Designing a minibinder against a Campylobacter regulator

A phenylalanine on a beta strand marked this site, offering a partner both its aromatic ring and its backbone hydrogen bonds. It belonged to the target, a putative transcriptional regulator from Campylobacter. All structures and binding effects here were model predictions, and experiments might show something different.

Target sequence: MAAEEVLDRIYEIVGVKNRNQLSQKIGKTPSTIAGWIERDKVPMDILYKIADEYNTSMDFLLDGIRKNEYKSNEVVNGYWIKKLNQKVGAGTSVDITEVDVIDEDDKFFVPATFFKTIMKNEKLRMAQVDGYSMVPMLNPDNWVIFEKTKEFKGDGLYVIMYNDNLMVKILQKTPRGNLYIKSTNKDYESFELDENTCGSCQIIGKVIKCII

Starting binder, 74 residues: MREYDVYATSKQELIRKLEELVEELEAMGYVPPQIFMVKIRLEEGGKRRPPFFLMFSRLEAIRVVRFYINQLRQ

Co-folded model of the target and the binder:
């Protein structure tokens, strides 16, 4: 809980400017309120009381989400993200030419607020995880949203094609400039691609969100 | 994560079930932000590919499902 942000929203709702004024309104000492900041937690009973008394919501107080922003017939801005027909990590051979063959109806709608930046919709893809090499970070039936790229875009989580297998892995550049392919599951080998083996790995995209 | 799988064989049935989902989400008390996944399967006269909706909060899920209901009515 970001208690200072919660308190700022409480100040707004109650119509006060600071902790001392809030103290007078809610019958708690300023030192008690300071303790909430120190522990990074506003008591839930206080939040419920304020929400009821001032006709607001816990959603607003805790997370800044306003209930009345949504009405019937509102347009929701977002992205229709194409789902790959192929799962990642299944261990079955996959034809690279069929990886991005998408049925027009296999799309997920994701509101624009899901991302921190403006995305290029045509670059976004989604894939289901079917494998154990990234456990406990990613489990089977989890999803990844990735941005299509053929290039290494810095250390991070990627969808790759390695030896005809579609996978999700952590990619890192080593000090020598080689590509390190990392599994988070200790039962699976992490490995390094050198000059002789780098051609067996094709980057499909960089993961921007995991759905766990 | 909260998952909802909505199956229907007609647009009218789908709209009714989605309206019921909105009512359920509205009646729900505060829930910390988390993934709300709504999978929709409509089998009207044959094979149908379902849309999935991925939302980060209860209120966003209400908004997105309402938006989709309006699209179905057009």
């Amino acid at each position: 809980m970001a208690a200072e942000e919660v308190l700022d929203r409480i100040y707004e709702i109650v119509g006060v400017k600071n902790r001392n004024q809030l103290s007078q309104k809610i019958g708690k000492t300023p030192s008690t309120i300071a303790g909430w900041i120190e522990r990074d937690k506003v008591p839930m009973d206080i939040l419920y009381k304020i929400a009821d008394e001032y006709n607001t919501s816990m959603d607003f107080l805790l997370d800044g989400i306003r209930k009345n922003e949504y009405k019937s017939n509102e347009v929701v801005n977002g992205y229709w993200i194409k789902k790959l027909n192929q799962k990642v990590g299944a261990g079955t051979s996959v034809d690279i030419t069929e990886v991005d063959v998408i049925d027009e109806d296999d799309k997920f709608f994701v509101p624009a607020t899901f991302f921190k930046t403006i995305m290029k919709n045509e670059k976004l893809r989604m894939a289901q995880v079917d494998g154990y090499s990234m456990v406990p970070m990613l489990n089977p039936d989890n999803w990844v949203i990735f941005e299509k790229t053929k290039e290494f875009k810095g250390d991070g989580l990627y969808v790759i094609m390695y030896n005809d297998n579609l996978m999700v892995k952590i990619l890192q550049k080593t000090p020598r400039g080689n590509l390190y392919i990392k599994s988070t599951n200790k039962d699976y080998e992490s490995f390094e691609l050198d000059e002789n083996t780098c051609g067996s790995c094709q980057i499909i995209g960089k993961v921007i969100k995991c759905i766990i | 994560m909260r998952e909802y799988d909505v199956y229907a064989t007609s647009k009218q049935e789908l709209i009714r079930k989605l309206e019921e989902l909105v009512e359920e989400l509205e009646a729900m008390g505060y829930v910390p932000p988390q993934i709300f996944m709504v999978k929709i399967r409509l089998e009207e006269g044959g094979k149908r590919r379902p849309p999935f909706f991925l939302m980060f909060s209860r209120l966003e899920a209400i908004r997105v499902v309402r938006f989709y209901i309006n699209q179905l009515r057009q």

At the start, the binder's fourth strand paired with that phenylalanine, target Phe109, while its second helix lay against target residues including Tyr70, Val75 and Val76. Each trial made replacements in the best binder so far, called the reference.

Trial 1 was P50R + R66Y. Loop residue Pro50 grazed target Asp105, and Arg66, on the second helix, grazed target Tyr70. Computed binding went up greatly, and this variant became the reference. Arg50 made a backbone hydrogen bond with target Asp105, while Tyr66 rested against target Lys71 and Ser72. Removing proline frees a backbone NH, which may have extended the strand pairing, although either replacement could have supplied the gain.

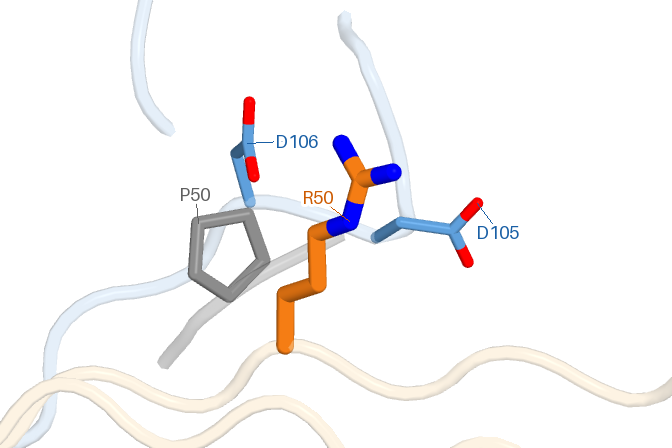
P50R beside target Asp105 and Asp106, with the old side chain gray, the new one orange and target residues blue. These views use one predicted model apiece and draw its polar contacts as dashes; only those that persist from model to model count as bonds in the text.

Trial 2, L59Y + F67E, changed the second helix, where Leu59 touched target Asp59, Asp63 and Tyr70, and Phe67 covered target Val75 and Val76. The pair was predicted to diminish binding severely. The variant could not be placed reliably, but a charge against two valines, or crowding by tyrosine, could have been costly.

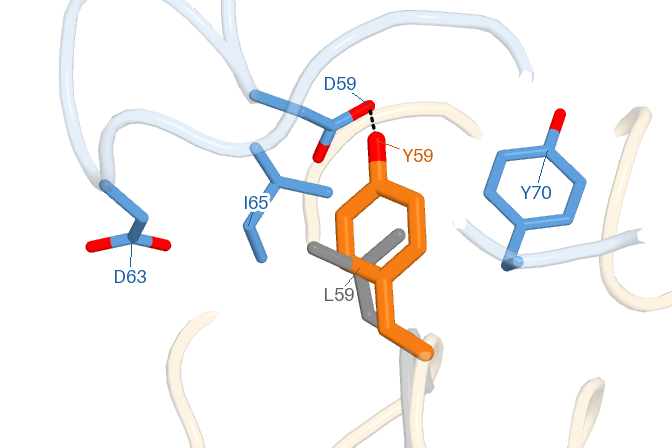
L59Y with target Asp59, Asp63, Ile65 and Tyr70.

Trial 3 was V22E + R63E. Val22, on the first helix, brushed target Lys71, and Arg63, on the second, brushed target Ile65, Glu74 and Val76. Computed binding went far down. No dependable arrangement emerged, so repulsion by the target's acidic groups remained only a possibility.

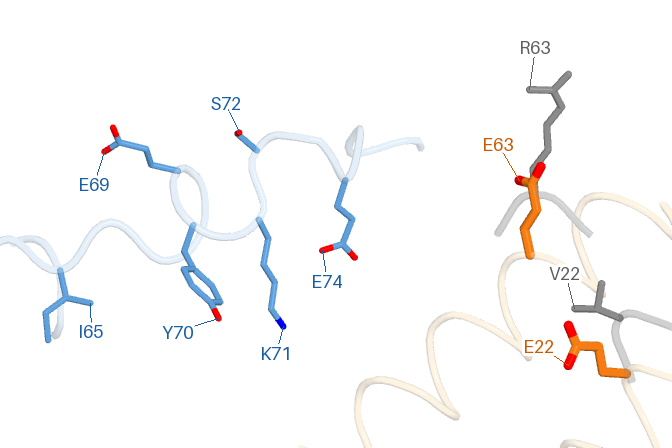
V22E + R63E with target Ile65, Glu69, Lys71 and Glu74.

In trial 4, E26L + R63F removed the same arginine along with Glu26, which lay on the first helix against target Tyr70. Computed binding fell steeply. The binder's position was uncertain. Losing Arg63 was common to this trial and the previous one, suggesting that it mattered, though neither isolated it.

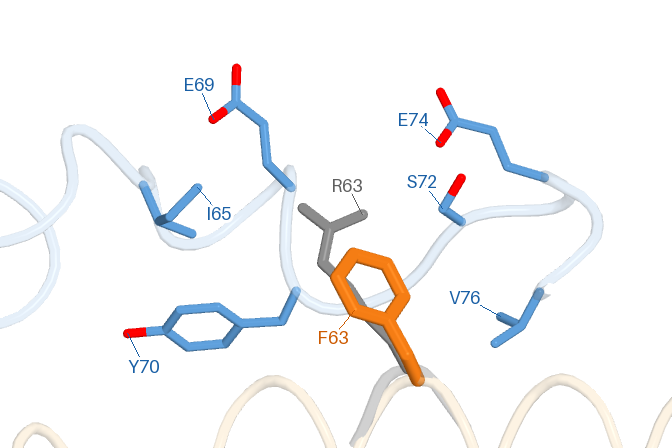
R63F laid onto the reference pose, near target Tyr70, Glu74 and Val76.

Trial 5, F67Q, replaced the ring covering target Val75 and Val76. Computed binding was essentially unchanged, and the reference stayed. Gln67 kept both contacts and hydrogen-bonded to the backbone of target Val76, perhaps offsetting the lost nonpolar surface.

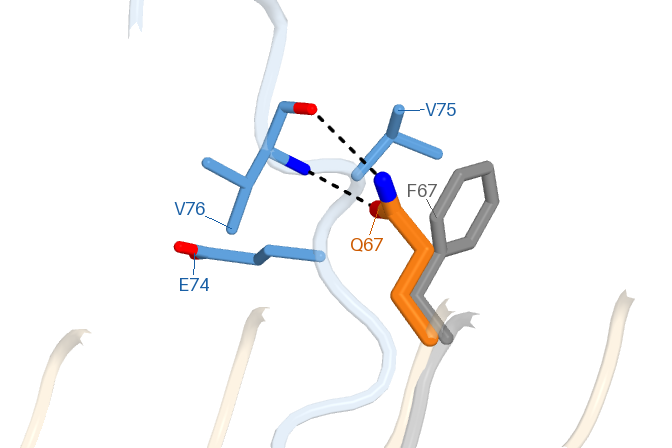
F67Q with target Glu74, Val75 and Val76.

Trial 6, F56S, altered a loop residue lying against target Val110 and Phe114. It was predicted to boost binding greatly and was carried forward. Ser56 still touched target Phe114, which now also met binder Ile35. The bulky ring may have kept its neighbors from settling onto this hydrophobic patch.

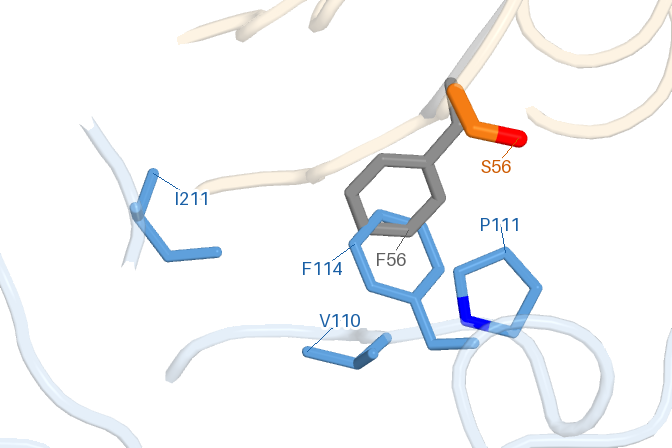
F56S with target Val110, Pro111, Phe114 and Ile211.

Trial 7 was K47H + R58H. Lys47, on the third strand, had no lasting target contact, while helical Arg58 formed a salt bridge with target Asp59. Computed binding went down sharply. Neither histidine engaged the target steadily, and binder Tyr30 and Leu59 lost contacts. Histidine, shorter and mostly neutral, was probably a poor substitute beside an acidic surface.

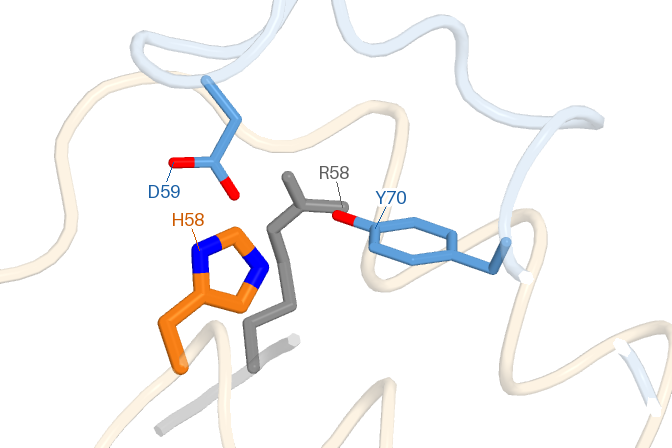
R58H with target Asp59 and Tyr70.

Trial 8, Y66R, restored arginine where tyrosine leaned on target Lys71 and Ser72. This was predicted to diminish binding. Arg66 hydrogen-bonded to the backbone of target Tyr70, apparently too little to repay the lost ring packing.

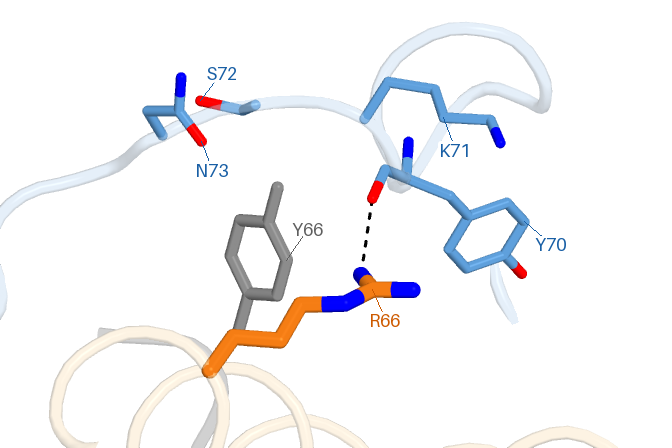
Y66R with target Tyr70, Lys71, Ser72 and Asn73.

Trial 9 was R50Y + R58K. Arg50 held the backbone of target Asp105 and paired with target Asp106, while Arg58 paired with target Asp59. A large drop in computed binding followed. Lys58 kept its salt bridge, but Tyr50 only skimmed the acidic loop, and binder Leu54 lost some packing. That made position 50 the likelier cause.

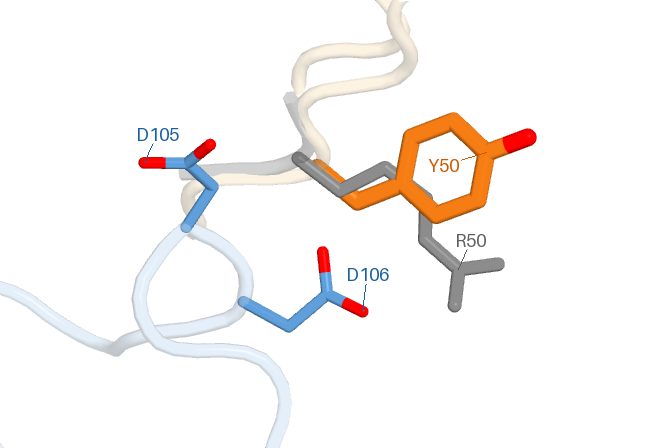
R50Y with target Asp105 and Asp106.

Trial 10 was I35D + L54I. Loop residue Ile35 touched target Phe114 and Ile211. Leu54, on the pairing strand, shared those partners, reached target Phe108, Val110 and Met126, and bonded to the backbone of target Phe109. Computed binding went down heavily, leaving no trustworthy pose. Burying a charge or moving a side-chain branch toward the backbone could each have spoiled the hydrophobic fit.

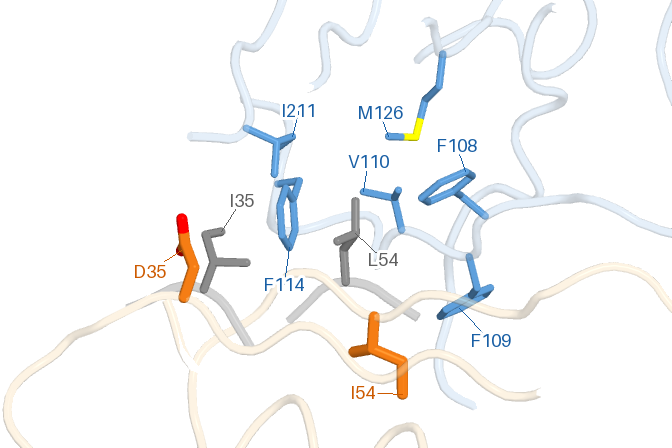
I35D + L54I laid onto the reference pose, with target Phe108, Val110, Phe114 and Ile211.

Trial 11 was F52T + Y66R. Strand residue Phe52 lay against target Phe108 and made backbone bonds with target Lys107 and Phe109, while Tyr66 touched target Lys71 and Ser72. Computed binding went up, and both replacements entered the reference. Thr52 preserved the strand contacts, whereas Arg66 found no steady partner. Binder Arg50 gained a salt bridge to target Asp103, and binder Arg63 settled against target Glu74. Since Y66R alone had been unfavorable, threonine probably drove the gain, perhaps through its preference for strands.

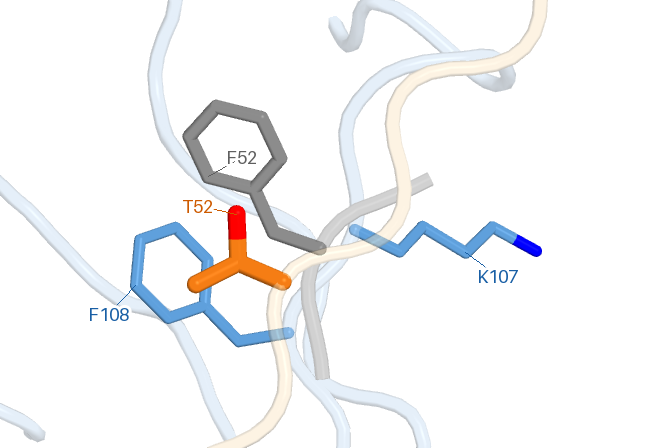
F52T with target Lys107 and Phe108.

In trial 12, P33H + M55F changed a loop proline without stable target contacts and a strand methionine that grazed target Phe114. Together they were predicted to diminish binding greatly. His33 stayed unengaged, Phe55 only brushed target Pro111 and Phe114, and binder Arg63 traded packing on target Glu74 for target Tyr70. These contacts did not readily explain so large a loss.

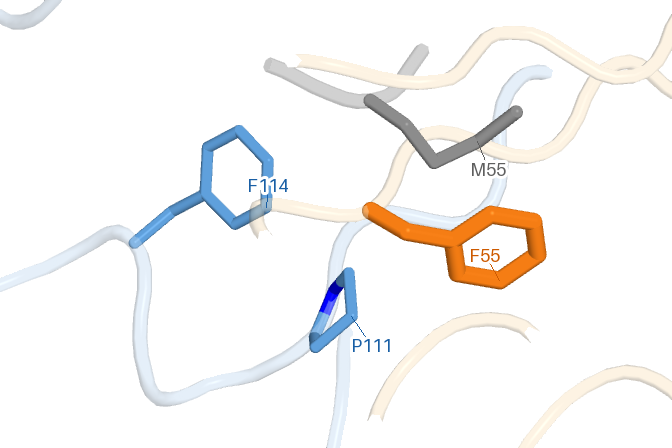
M55F with target Pro111 and Phe114.

Trial 13 was M1P + F53L. Terminal Met1 rested on target Ile211 and Ile212, and strand residue Phe53 on target Trp80 and Phe109. Computed binding held about level, so the reference remained. Both new residues made lighter contact, possibly balanced by gains elsewhere, such as binder Tyr30 against target Tyr48.

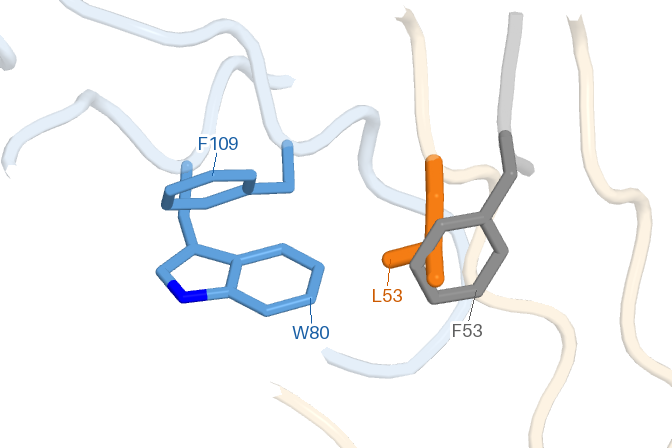
F53L with target Trp80 and Phe109.

Trial 14, F53Y + L59M, changed the same ring beside target Trp80 and Phe109, together with Leu59, which by now had no consistent target contact. Computed binding went down. Tyr53 left target Trp80 and scarcely reached target Phe109, while Met59 remained unengaged. The added hydroxyl may have fitted poorly on this aromatic surface.

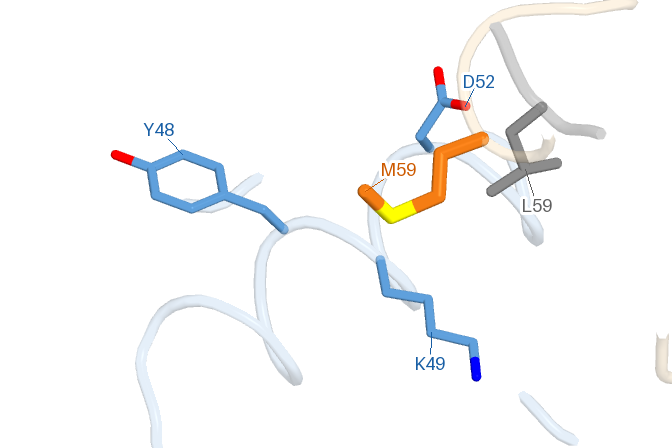
L59M, with the old binder laid onto the new pose, near target Tyr48, Lys49 and Asp52.

Trial 15 was M55I + R63Q. Met55 lightly touched target Phe114, and Arg63 formed a salt bridge with target Glu74. The combination was predicted to diminish binding sharply. Ile55 remained marginal, Gln63 shifted to target Tyr70 and Val76, and binder Leu54 lost target Phe114. The missing charge pair was a plausible cause, though isoleucine could also have disturbed the strand's packing.

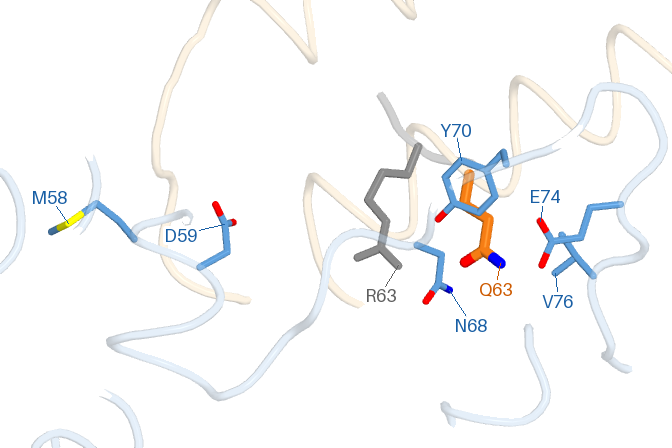
R63Q with target Tyr70, Glu74 and Val76.

Trial 16 made F53L alone, at the contact with target Trp80 and Phe109. Computed binding hardly moved, and the replacement was not kept. Leu53 touched both only lightly, but binder Tyr68 reached target Trp80 and binder Phe67 reached target Phe109, suggesting that nearby rings compensated.

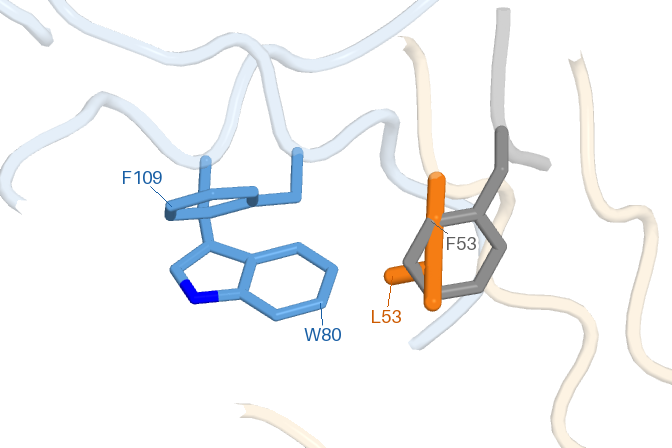
F53L beside target Trp80 and Phe109.

Trial 17 was S56V + N70L. Ser56 sat against target Phe114, and helical Asn70 just reached target Asn73. Computed binding went down by a wide margin. Val56 kept its contact, Leu70 had no steady partner, and binder Val64 lost target Val76. A preference for a small polar residue at 56 would fit both this result and F56S, but N70L could equally have been responsible.

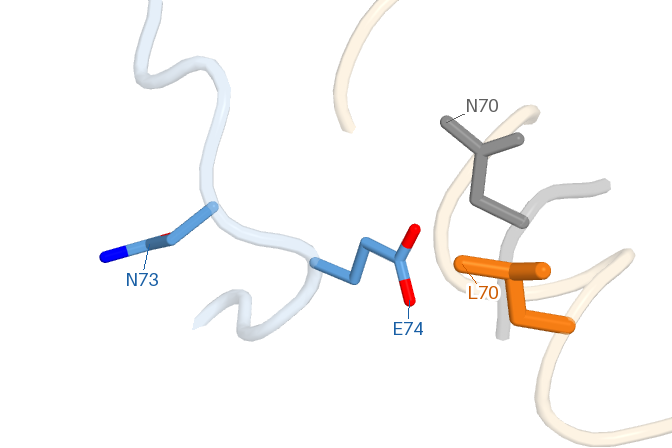
N70L with target Asn73 and Glu74.

The best design came from trial 11, with computed binding far above the start. It carried P50R + F52T + F56S, position 66 having returned to arginine.

Final binder: MREYDVYATSKQELIRKLEELVEELEAMGYVPPQIFMVKIRLEEGGKRRRPTFLMSSRLEAIRVVRFYINQLRQ

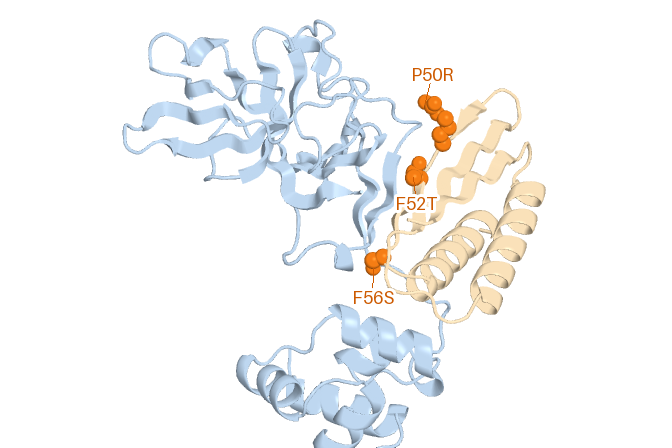
The final complex, with the target pale blue, the binder pale orange and side chains differing from the start as orange spheres.

The predictions favored a binder whose backbone at positions 50, 52 and 54 paired with target Asp105, Lys107 and Phe109. Along that stretch they favored arginine at 50 facing the acidic loop, threonine at 52, and phenylalanine or leucine at 53 beside target Trp80. Nonpolar Leu54 and Ile35 of the binder covered target Phe114 and Ile211, with a small serine preferred at 56. On the binder's helix, Glu60 hydrogen-bonded to target Thr113, Arg63 paired with target Glu74, and phenylalanine or glutamine at 67 covered the target's valines.

With the caution that most evidence came from paired replacements, the predictions argued against acids at binder positions 35 and 67, a bulky ring at 56, tyrosine at 53, and giving up the positive charges at 50, 58 and 63.